# Editing an antibody against a ParE-like toxin domain

The target is a ParE-like toxin domain-containing protein.

Target sequence: MIKVQLSNDNVLRVHYKAPQRIITKAVQLANEFINGSLLPRKLSNGKLRVIDVDTNNRIVIESTGKINLYEHQQYNKKIKLISR

Starting antibody Fv, numbered sequentially along each chain: VH: QVQLVQSGAEVKKPGSSVKVSCKASGYTFTSANISWVRQAPGQGLEYLGIINTHNGSTNYNEKFKGRVTITADKSTSTAYMELSSLRSEDTAVYYCARFLARFSLEERKKSVWGQGTMVTVSS VL: DVVMTQSPLSLPVTLGQPASISCRSSQSRTDSDRNPVIYWFQQRPGQSPRRLIYEISDRSSGVPDRFSGSGSGTDFTLKISRVEAEDVGVYYCMQVIKQTFTFGQGTKLEIK

Predicted complex (target, then binder):
Amino acid sequence: MIKVQLSNDNVLRVHYKAPQRIITKAVQLANEFINGSLLPRKLSNGKLRVIDVDTNNRIVIESTGKINLYEHQQYNKKIKLISR
Amino acid sequence: QVQLVQSGAEVKKPGSSVKVSCKASGYTFTSANISWVRQAPGQGLEYLGIINTHNGSTNYNEKFKGRVTITADKSTSTAYMELSSLRSEDTAVYYCARFLARFSLEERKKSVWGQGTMVTVSS
Amino acid sequence: DVVMTQSPLSLPVTLGQPASISCRSSQSRTDSDRNPVIYWFQQRPGQSPRRLIYEISDRSSGVPDRFSGSGSGTDFTLKISRVEAEDVGVYYCMQVIKQTFTFGQGTKLEIK
């Protein structure tokens, strides 16, 4: 897991070896969310927020405020655990 | 406790400038943006602009572009709004606010507006 | 330019009865096929505004559950299930697009 700087002293947590193209897009989208310009999807009764980077890459915003970049399989495992 | 405390009321002449301060406390100043909004007597709310308190970048309402300058001082946790070339129609209460949602559920539930600063422009 | 249109502009309500305020955006889409970020504010007489609802439907801390927000696309609604005396004031919707904030004209809620 690596940490990438975001706006306002926030951090994107990258949980796989992501291509730089994906990291750049994820940073852009995460910063739009932080700045109030992007409405994420709500999952798990609002406990999770999700931003689609593409079909295989997802940003997951936890209730704690942690911002995570997951690959498709990691994402599916993560949402399955929380949706209980 | 999250608070935004603004500077006191001002009376200004047309053509002059006003600078209103907004001191933040009870949270990490650089973790949230500060927006500025005004309200003329008997009128609705009007957006002026916003500042990213971490990097100082701003976005302004086009109506006020060229007359409004928003700044932030991290060392004092204070945002400022300066409006130049004042006219009588700029008479209003000026508010700062932290009302954009943050990403944590607990932080998103919290917002606060400053108490407002009356600016009166008259000859 | 985005225009946010509220209806009604004046809303007299009997205590204990429901109230509903509509807000319509002049744009049918936002800048990326995303729903707009919609907020609702309450301003009681003589006070600063306060946020009631953020992100279309989420209540701010300390806001009673009789307040609810909903909507999508260009049409958004604030509902008060049972109006109380403390609800007197002006209600504003606001849309955020690319850090540009656009307020509706306001709806004055009064007890009749």
């Amino acid at each position: 897991m690596i940490k990438v700087q975001l706006s306002n002293d926030n951090v994107l947590r990258v949980h796989y070896k992501a291509p730089q193209r994906i990291i750049t897009k994820a940073v852009q989208l995460a910063n739009e969310f932080i700045n109030g310009s992007l409405l994420p999807r709500k999952l798990s009764n609002g406990k999770l927020r999700v931003i689609d980077v593409d079909t295989n890459n997802r940003i997951v915003i936890e209730s704690t405020g942690k911002i995570n970049l997951y690959e498709h399989q990691q994402y599916n495992k993560k949402i399955k655990l929380i949706s209980r | 406790q999250v608070q935004l405390v603004q500077s006191g009321a001002e009376v200004k002449k047309p053509g002059s400038s006003v600078k209103v301060s907004c001191k933040a406390s009870g949270y990490t100043f650089t973790s949230a943006n500060i927006s500025w909004v005004r309200q003329a007597p008997g009128q609705g709310l009007e957006y002026l602009g916003i500042i990213n308190t971490h990097n100082g970048s701003t976005n302004y309402n086009e109506k006020f572009k060229g007359r409004v300058t928003i700044t932030a001082d991290k060392s004092t946790s204070t945002a400022y709004m300066e409006l130049s070339s004042l006219r009588s129609e700029d008479t209003a209460v000026y508010y700062c606010a932290r009302f954009l949602a943050r990403f944590s559920l607990e932080e998103r539930k919290k917002s606060v507006w400053g108490q407002g600063t009356m600016v009166t422009v008259s000859s | 330019d985005v225009v946010m249109t509220q209806s009604p502009l004046s809303l007299p309500v009997t205590l204990g009865q429901p109230a509903s305020i509509s807000c319509r955006s002049s744009q049918s889409r936002t800048d990326s096929d995303r729903n707009p970020v919609i907020y609702w504010f309450q301003q009681r007489p003589g006070q600063s505004p306060r946020r009631l609802i953020y992100e279309i439907s989420d209540r701010s801390s300390g806001v009673p559950d009789r307040f609810s927000g909903s909507g999508s696309g260009t049409d958004f609604t604030l509902k008060i299930s049972r109006v109380e005396a403390e609800d007197v004031g002006v209600y504003y919707c606001m849309q955020v697009i690319k850090q540009t904030f656009t307020f509706g004209q306001g709806t004055k809620l009064e007890i009749k």

The structures and binding effects described here, however plausible, are computed rather than measured.

## 1. Light E55Y

Light Glu55 rests against target Leu39 and forms a salt bridge with target Arg49. Should we expect a tyrosine here to improve binding?

No, expect a decline. The design has no reliable pose, but losing the charge pair is a likely cost. The starting design remains the parent.

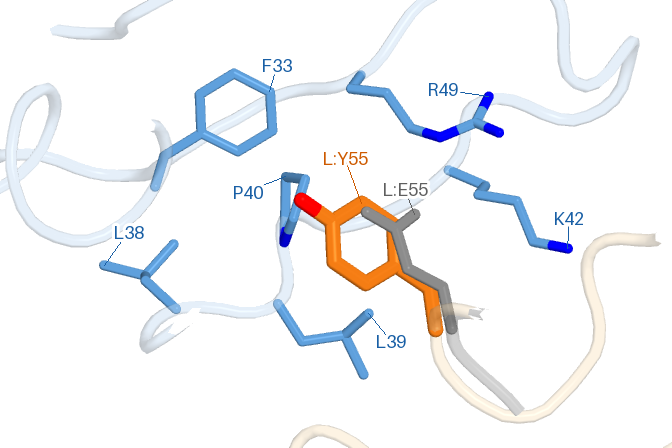
Light E55Y, with the old side chain gray, the new one orange and target residues, including Leu39 and Arg49, blue. Throughout, dashed lines are the polar contacts of just the one model drawn; the text follows the consensus of the predictions, so the two can differ.

## 2. Heavy R108L and light D58L

Heavy Arg108 touches target Phe33, close to the like charge of target Arg49. Light Asp58 pairs with target Lys42 and Arg49. Is leucine at both positions an improvement?

No, a regression is predicted, with no dependable pose. Losing two salt bridges may outweigh any relief from repulsion.

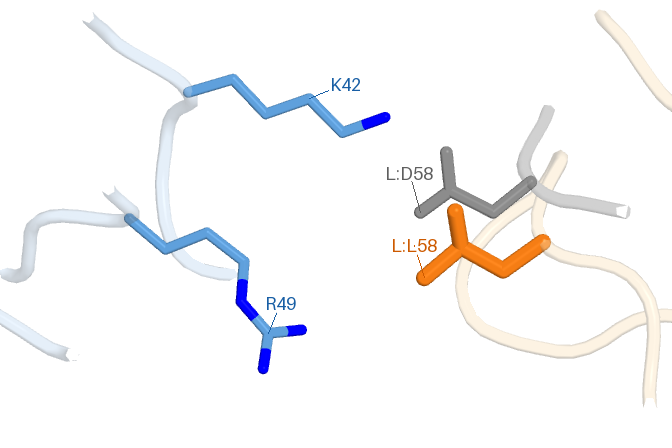
Light D58L beside target Lys42 and Arg49.

## 3. Heavy F103H and R108K

Heavy Phe103 nestles against target Asn10, Phe33 and Gly65, and heavy Arg108 shares the Phe33 contact. Do histidine and lysine in their places reduce affinity?

Yes, predicted affinity drops sharply. The pose is uncertain, though a polar histidine may suit this partly greasy patch poorly. The lysine could also contribute.

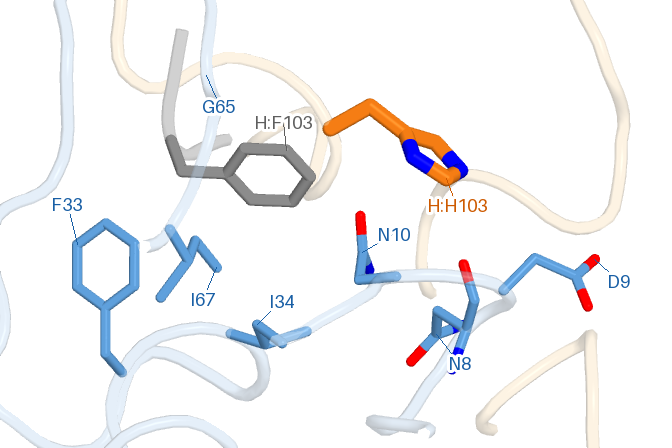
Heavy F103H, laid onto the parent's pose, near target Asn10, Phe33 and Gly65.

## 4. Heavy S104D and light E55D

Heavy Ser104 lies against target Thr64, while light Glu55 reaches target Arg49. Would aspartate at both positions bind better or worse than the parent?

Far worse, by prediction, and without a settled pose. Light Asp55 keeps the charge but may be too short for the salt bridge, and heavy Asp104 may bring a charge with no partner.

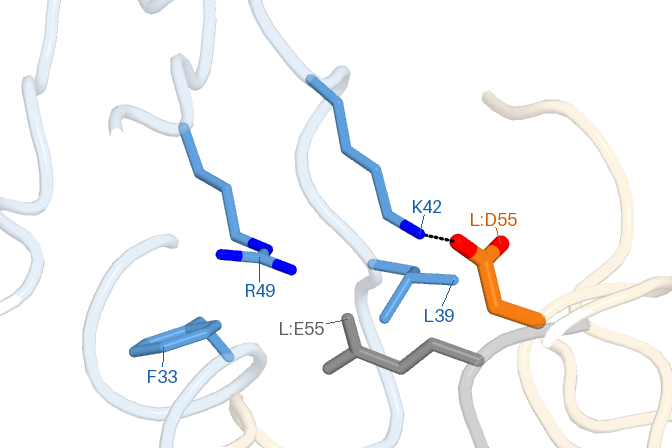
Light E55D near target Leu39, Lys42 and Arg49.

## 5. Light R29F and R34G

Light Arg29 has no lasting target contact, whereas light Arg34 pairs with target Glu32 and leans on target Leu38. What happens to affinity when they become phenylalanine and glycine?

Computed affinity falls steeply, and no clear pose emerges. Glycine cannot replace the arginine's side-chain contacts, and either edit might reshape the loop.

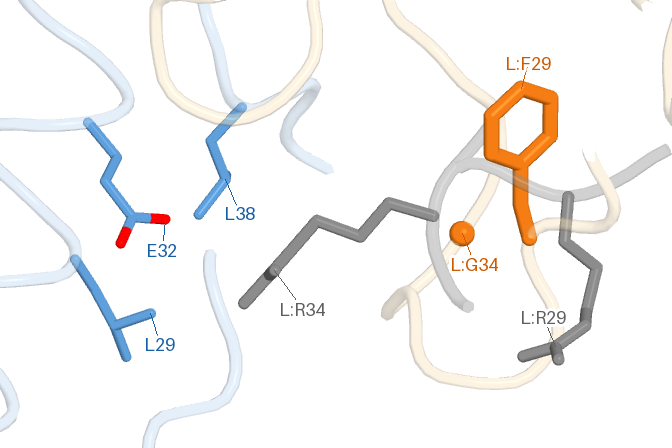
Light R34G and R29F, with target Leu29, Glu32 and Leu38.

## 6. Heavy F103L

Leucine replaces the heavy Phe103 ring that meets target Asn10, Phe33 and Gly65. Does this design bind more tightly or more loosely?

More tightly, the prediction says. Heavy Leu103 keeps those contacts and adds target Ile34 and Ile67, suggesting that a branched hydrophobic side chain fits better than a flat ring. Elsewhere, light Val96 meets target Gly36, and light Gln99 loses its backbone hydrogen bond to target Ser37. This design becomes the parent.

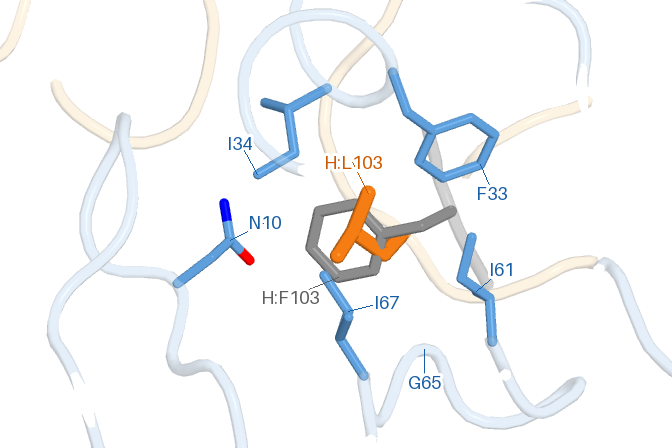
Heavy F103L among target Phe33, Ile34, Gly65 and Ile67.

## 7. Heavy N33L and light I97H

Heavy Asn33 hydrogen-bonds to target Asn8 and Asn35, and light Ile97 grazes target Ser37. Should we expect leucine and histidine, respectively, to help?

No, expect a large decline. Leucine may give up those bonds without packing well enough to compensate, but with no trustworthy pose, neither edit can be singled out.

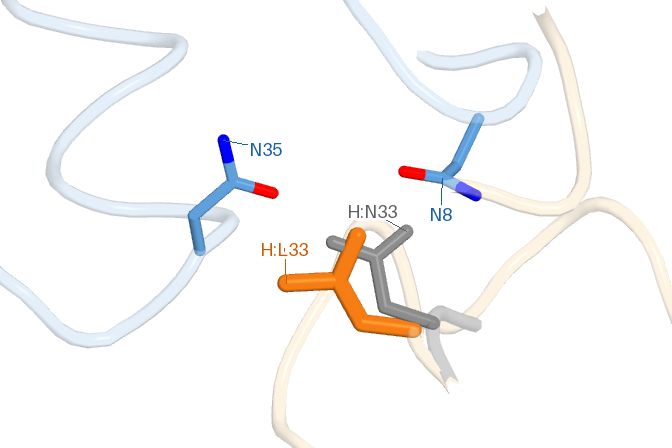
Heavy N33L, laid onto the parent's pose, beside target Asn8 and Asn35.

## 8. Heavy L103E

Heavy Leu103 sits in the patch that includes target Phe33, Ile34 and Ile67. Is glutamate an improvement?

No, it is a severe predicted regression. The pose is unresolved, but the likely reason is the cost of pulling a charge out of water and into hydrophobic surroundings.

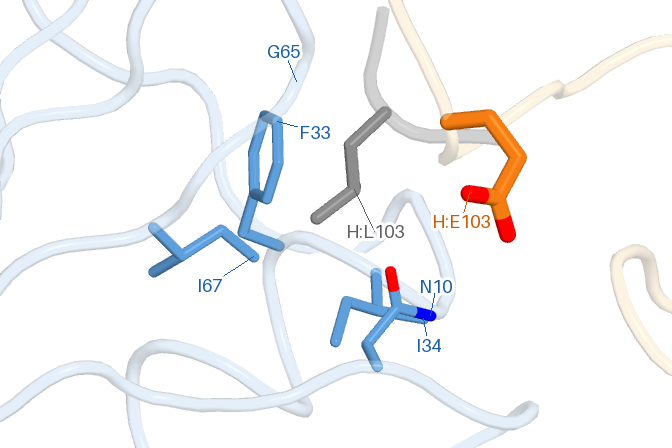
Heavy L103E with target Phe33, Ile34 and Ile67.

## 9. Light I97D and K98I

Light Ile97 and Lys98 only brush target Ser37. Does changing them to aspartate and isoleucine reduce affinity?

Yes, modelled affinity is much lower. Light Asp97 has no stable contact, and light Ile98 still just reaches the serine. The pose shifts, breaking hydrogen bonds from heavy Thr30, Asn33 and Asn52 to target Asn8, Asn35 and Ser7, respectively. Peripheral residues may therefore help position the whole antibody.

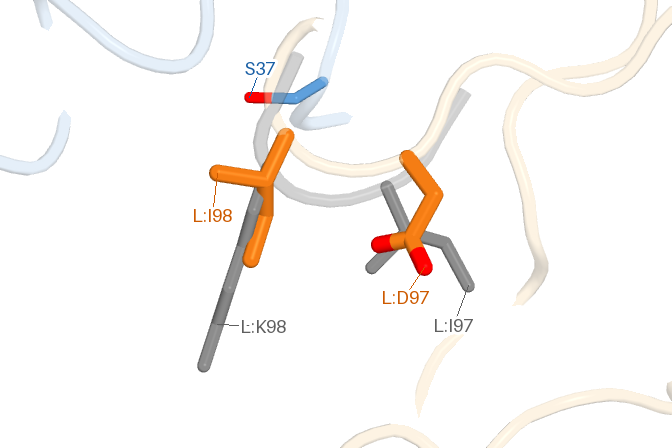
Light K98I and I97D near target Ser37.

## 10. Heavy F99R and light Y39S

Heavy Phe99 makes no consistent target contact, and light Tyr39 skims target Gly36. Would arginine and serine in their places bind better or worse?

Better, according to the prediction. Heavy Arg99 lightly touches target Asn35 and Gly36, while light Ser39 holds no contact. Heavy Ala101 gains packing against target Asn8 and a backbone hydrogen bond to target Asn10, and light Gln99 regains its bond to target Ser37. Heavy Asn33 loses its bond to target Asn35, and light Val96 leaves target Gly36.

The benefit may be indirect, with the loops settling differently. Both edits carry forward.

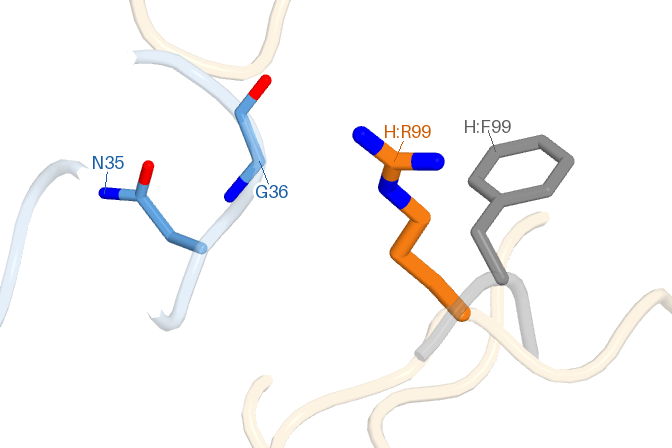
Heavy F99R beside target Asn35 and Gly36.

## 11. Heavy R99N and S104N

Heavy Arg99 sits at the edge of target Asn35 and Gly36, and heavy Ser104 contacts target Thr64. What happens to affinity when both become asparagine?

Predicted affinity falls a long way, leaving no convincing pose. The loop may depend on arginine's reach, although this design cannot separate the two edits.

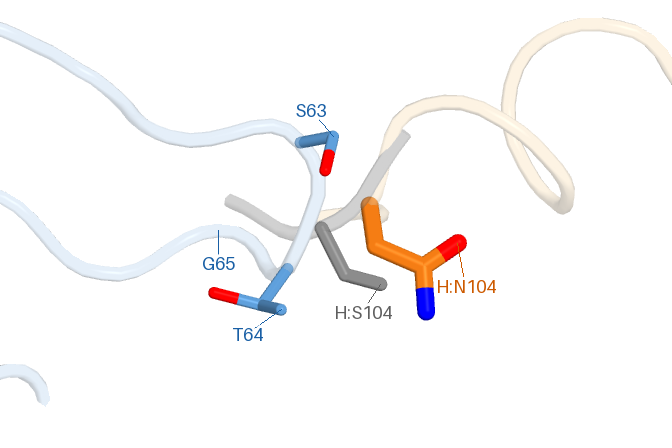
Heavy S104N near target Ser63, Thr64 and Gly65.

## 12. Heavy T53Y and light R34A

Heavy Thr53 scarcely meets target Asn8, while light Arg34 engages target Glu32 and Leu38. With tyrosine and alanine there, is binding tighter or looser?

Looser, as modelled. Neither new residue keeps a steady hold on the target, so the arginine's lost salt bridge and packing are a plausible cause.

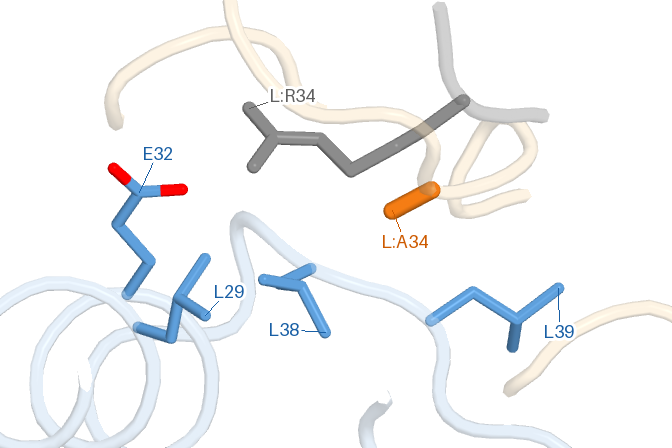
Light R34A with target Glu32, Leu38 and Leu39.

## 13. Heavy L103D and E106N

Heavy Leu103 contacts target Phe33, Ile34, Gly65 and Ile67, while heavy Glu106 has no regular target partner. Should we expect aspartate and asparagine to improve things?

No, expect a steep decline. Neither new residue engages the target, and the pose shifts. Heavy Arg102 now meets target Phe33, but heavy Ala101 and Ser104 lose their contacts. As with glutamate, the hydrophobic patch probably disfavors a charge.

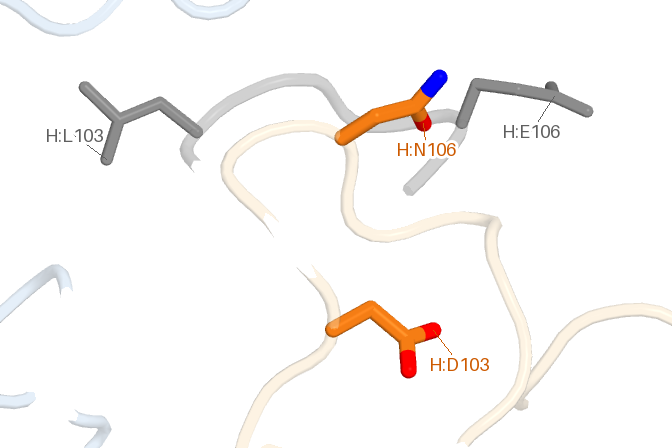
Heavy L103D and E106N, with the parent laid onto the new pose and no target residue close enough to draw.

## 14. Heavy N33F and S104N

In the parent, heavy Asn33 hydrogen-bonds to target Asn8, and heavy Ser104 rests on target Thr64. Are phenylalanine and asparagine an improvement?

Yes, an improvement is predicted. Heavy Phe33 packs against target Ile34 and Asn35, while heavy Asn104 only skirts target Ser63 to Gly65. Heavy Arg99 gains a hydrogen bond to the backbone of target Asn35, though heavy Asn52 and His54 lose theirs to target Ser7 and Asp9.

The ring's packing may outweigh the lost bonds, but neither edit is tested alone. Both join the parent.

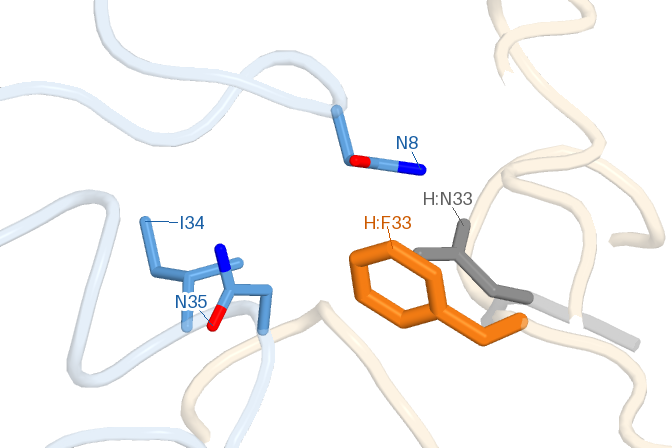
Heavy N33F beside target Asn8, Ile34 and Asn35.

## 15. Heavy A101I and light Q99T

Heavy Ala101 touches target Asn8, and light Gln99 touches target Asn35. Their backbones bond to target Asn10 and Ser37, respectively. Do isoleucine and threonine reduce affinity?

Yes, computed affinity drops greatly. Heavy Ile101 loses the alanine's contacts, and light Thr99 keeps only the packing. Heavy Phe33 leaves target Ile34, and heavy Arg99 loses its bond to target Asn35. New contacts from heavy Asn104 to target Thr64 and light Val96 to target Ser37 apparently cannot compensate. Isoleucine may be too bulky to let the backbone approach.

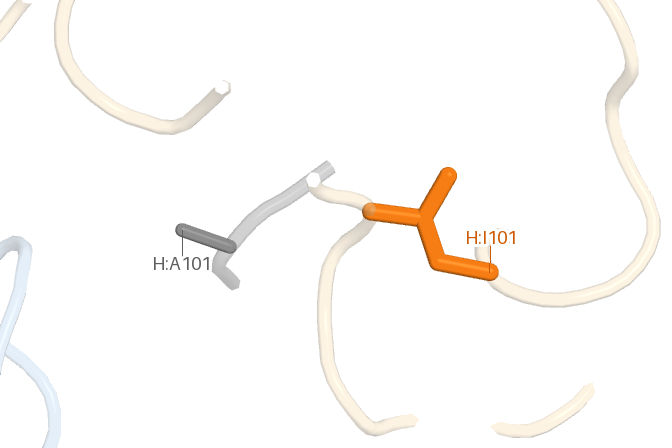
Heavy A101I, with the parent laid onto the new pose and no target residue near enough to show.

## 16. Heavy N52H and N104T

Heavy Asn52 hydrogen-bonds to target Asn8, and heavy Asn104 brushes the target loop around Thr64. Do histidine and threonine make binding tighter or looser?

Much looser, in the prediction. Heavy His52 both bonds to and packs against target Asn8, heavy Thr104 meets target Thr64, and light Lys98 gains a backbone bond to target Ser37. Heavy His54 loses its packing against target Asn8, but these contacts do not explain so large a decline.

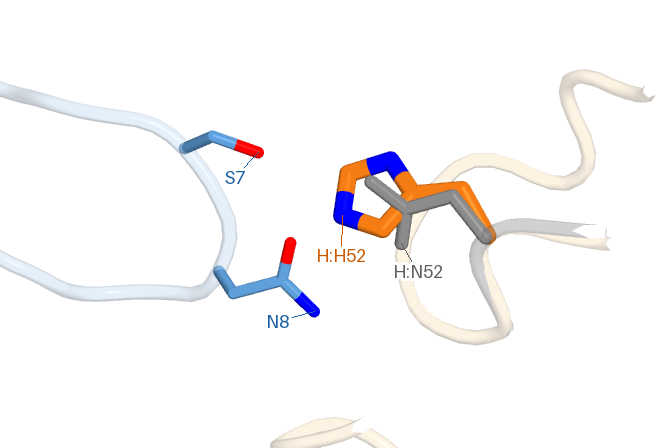
Heavy N52H near target Ser7 and Asn8.

## What this target wants

Design 14 is the best overall, with far better predicted binding than the start. It carries heavy N33F, F99R, F103L and S104N, plus light Y39S.

Its sequence: VH: QVQLVQSGAEVKKPGSSVKVSCKASGYTFTSAFISWVRQAPGQGLEYLGIINTHNGSTNYNEKFKGRVTITADKSTSTAYMELSSLRSEDTAVYYCARRLARLNLEERKKSVWGQGTMVTVSS VL: DVVMTQSPLSLPVTLGQPASISCRSSQSRTDSDRNPVISWFQQRPGQSPRRLIYEISDRSSGVPDRFSGSGSGTDFTLKISRVEAEDVGVYYCMQVIKQTFTFGQGTKLEIK

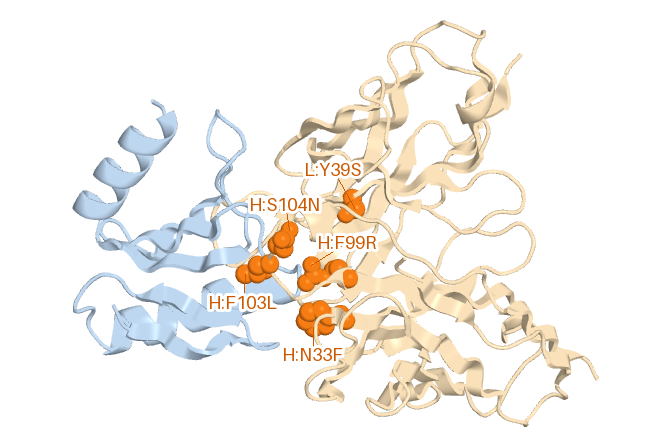
The final complex, with the target pale blue, the antibody pale orange and side chains that differ from the start as orange spheres.

The predictions favor a hydrophobic side chain at heavy 103, against target Phe33, Ile34 and Ile67, where leucine is the only gain traced to a single edit. Paired edits suggest an aromatic ring at heavy 33 and arginine at heavy 99, alongside light Ser39, to engage target Ile34 and Asn35. They also point to a small residue at heavy 101, whose backbone bonds to target Asn10, while heavy Thr30, Asn52 and His54 hold target Asn8.

On the light chain, the predictions favor acidic Glu55 and Asp58 facing the target's basic Lys42 and Arg49. Light Arg34 also seems worth keeping, although in the final model it bonds to the backbone of target Asp52 instead of pairing with target Glu32.

They argue against negative charge at heavy 103, bulk at heavy 101 and removal of the light chain's salt bridges. Even light 97 and 98 call for care, since editing them together is predicted to shift the whole pose.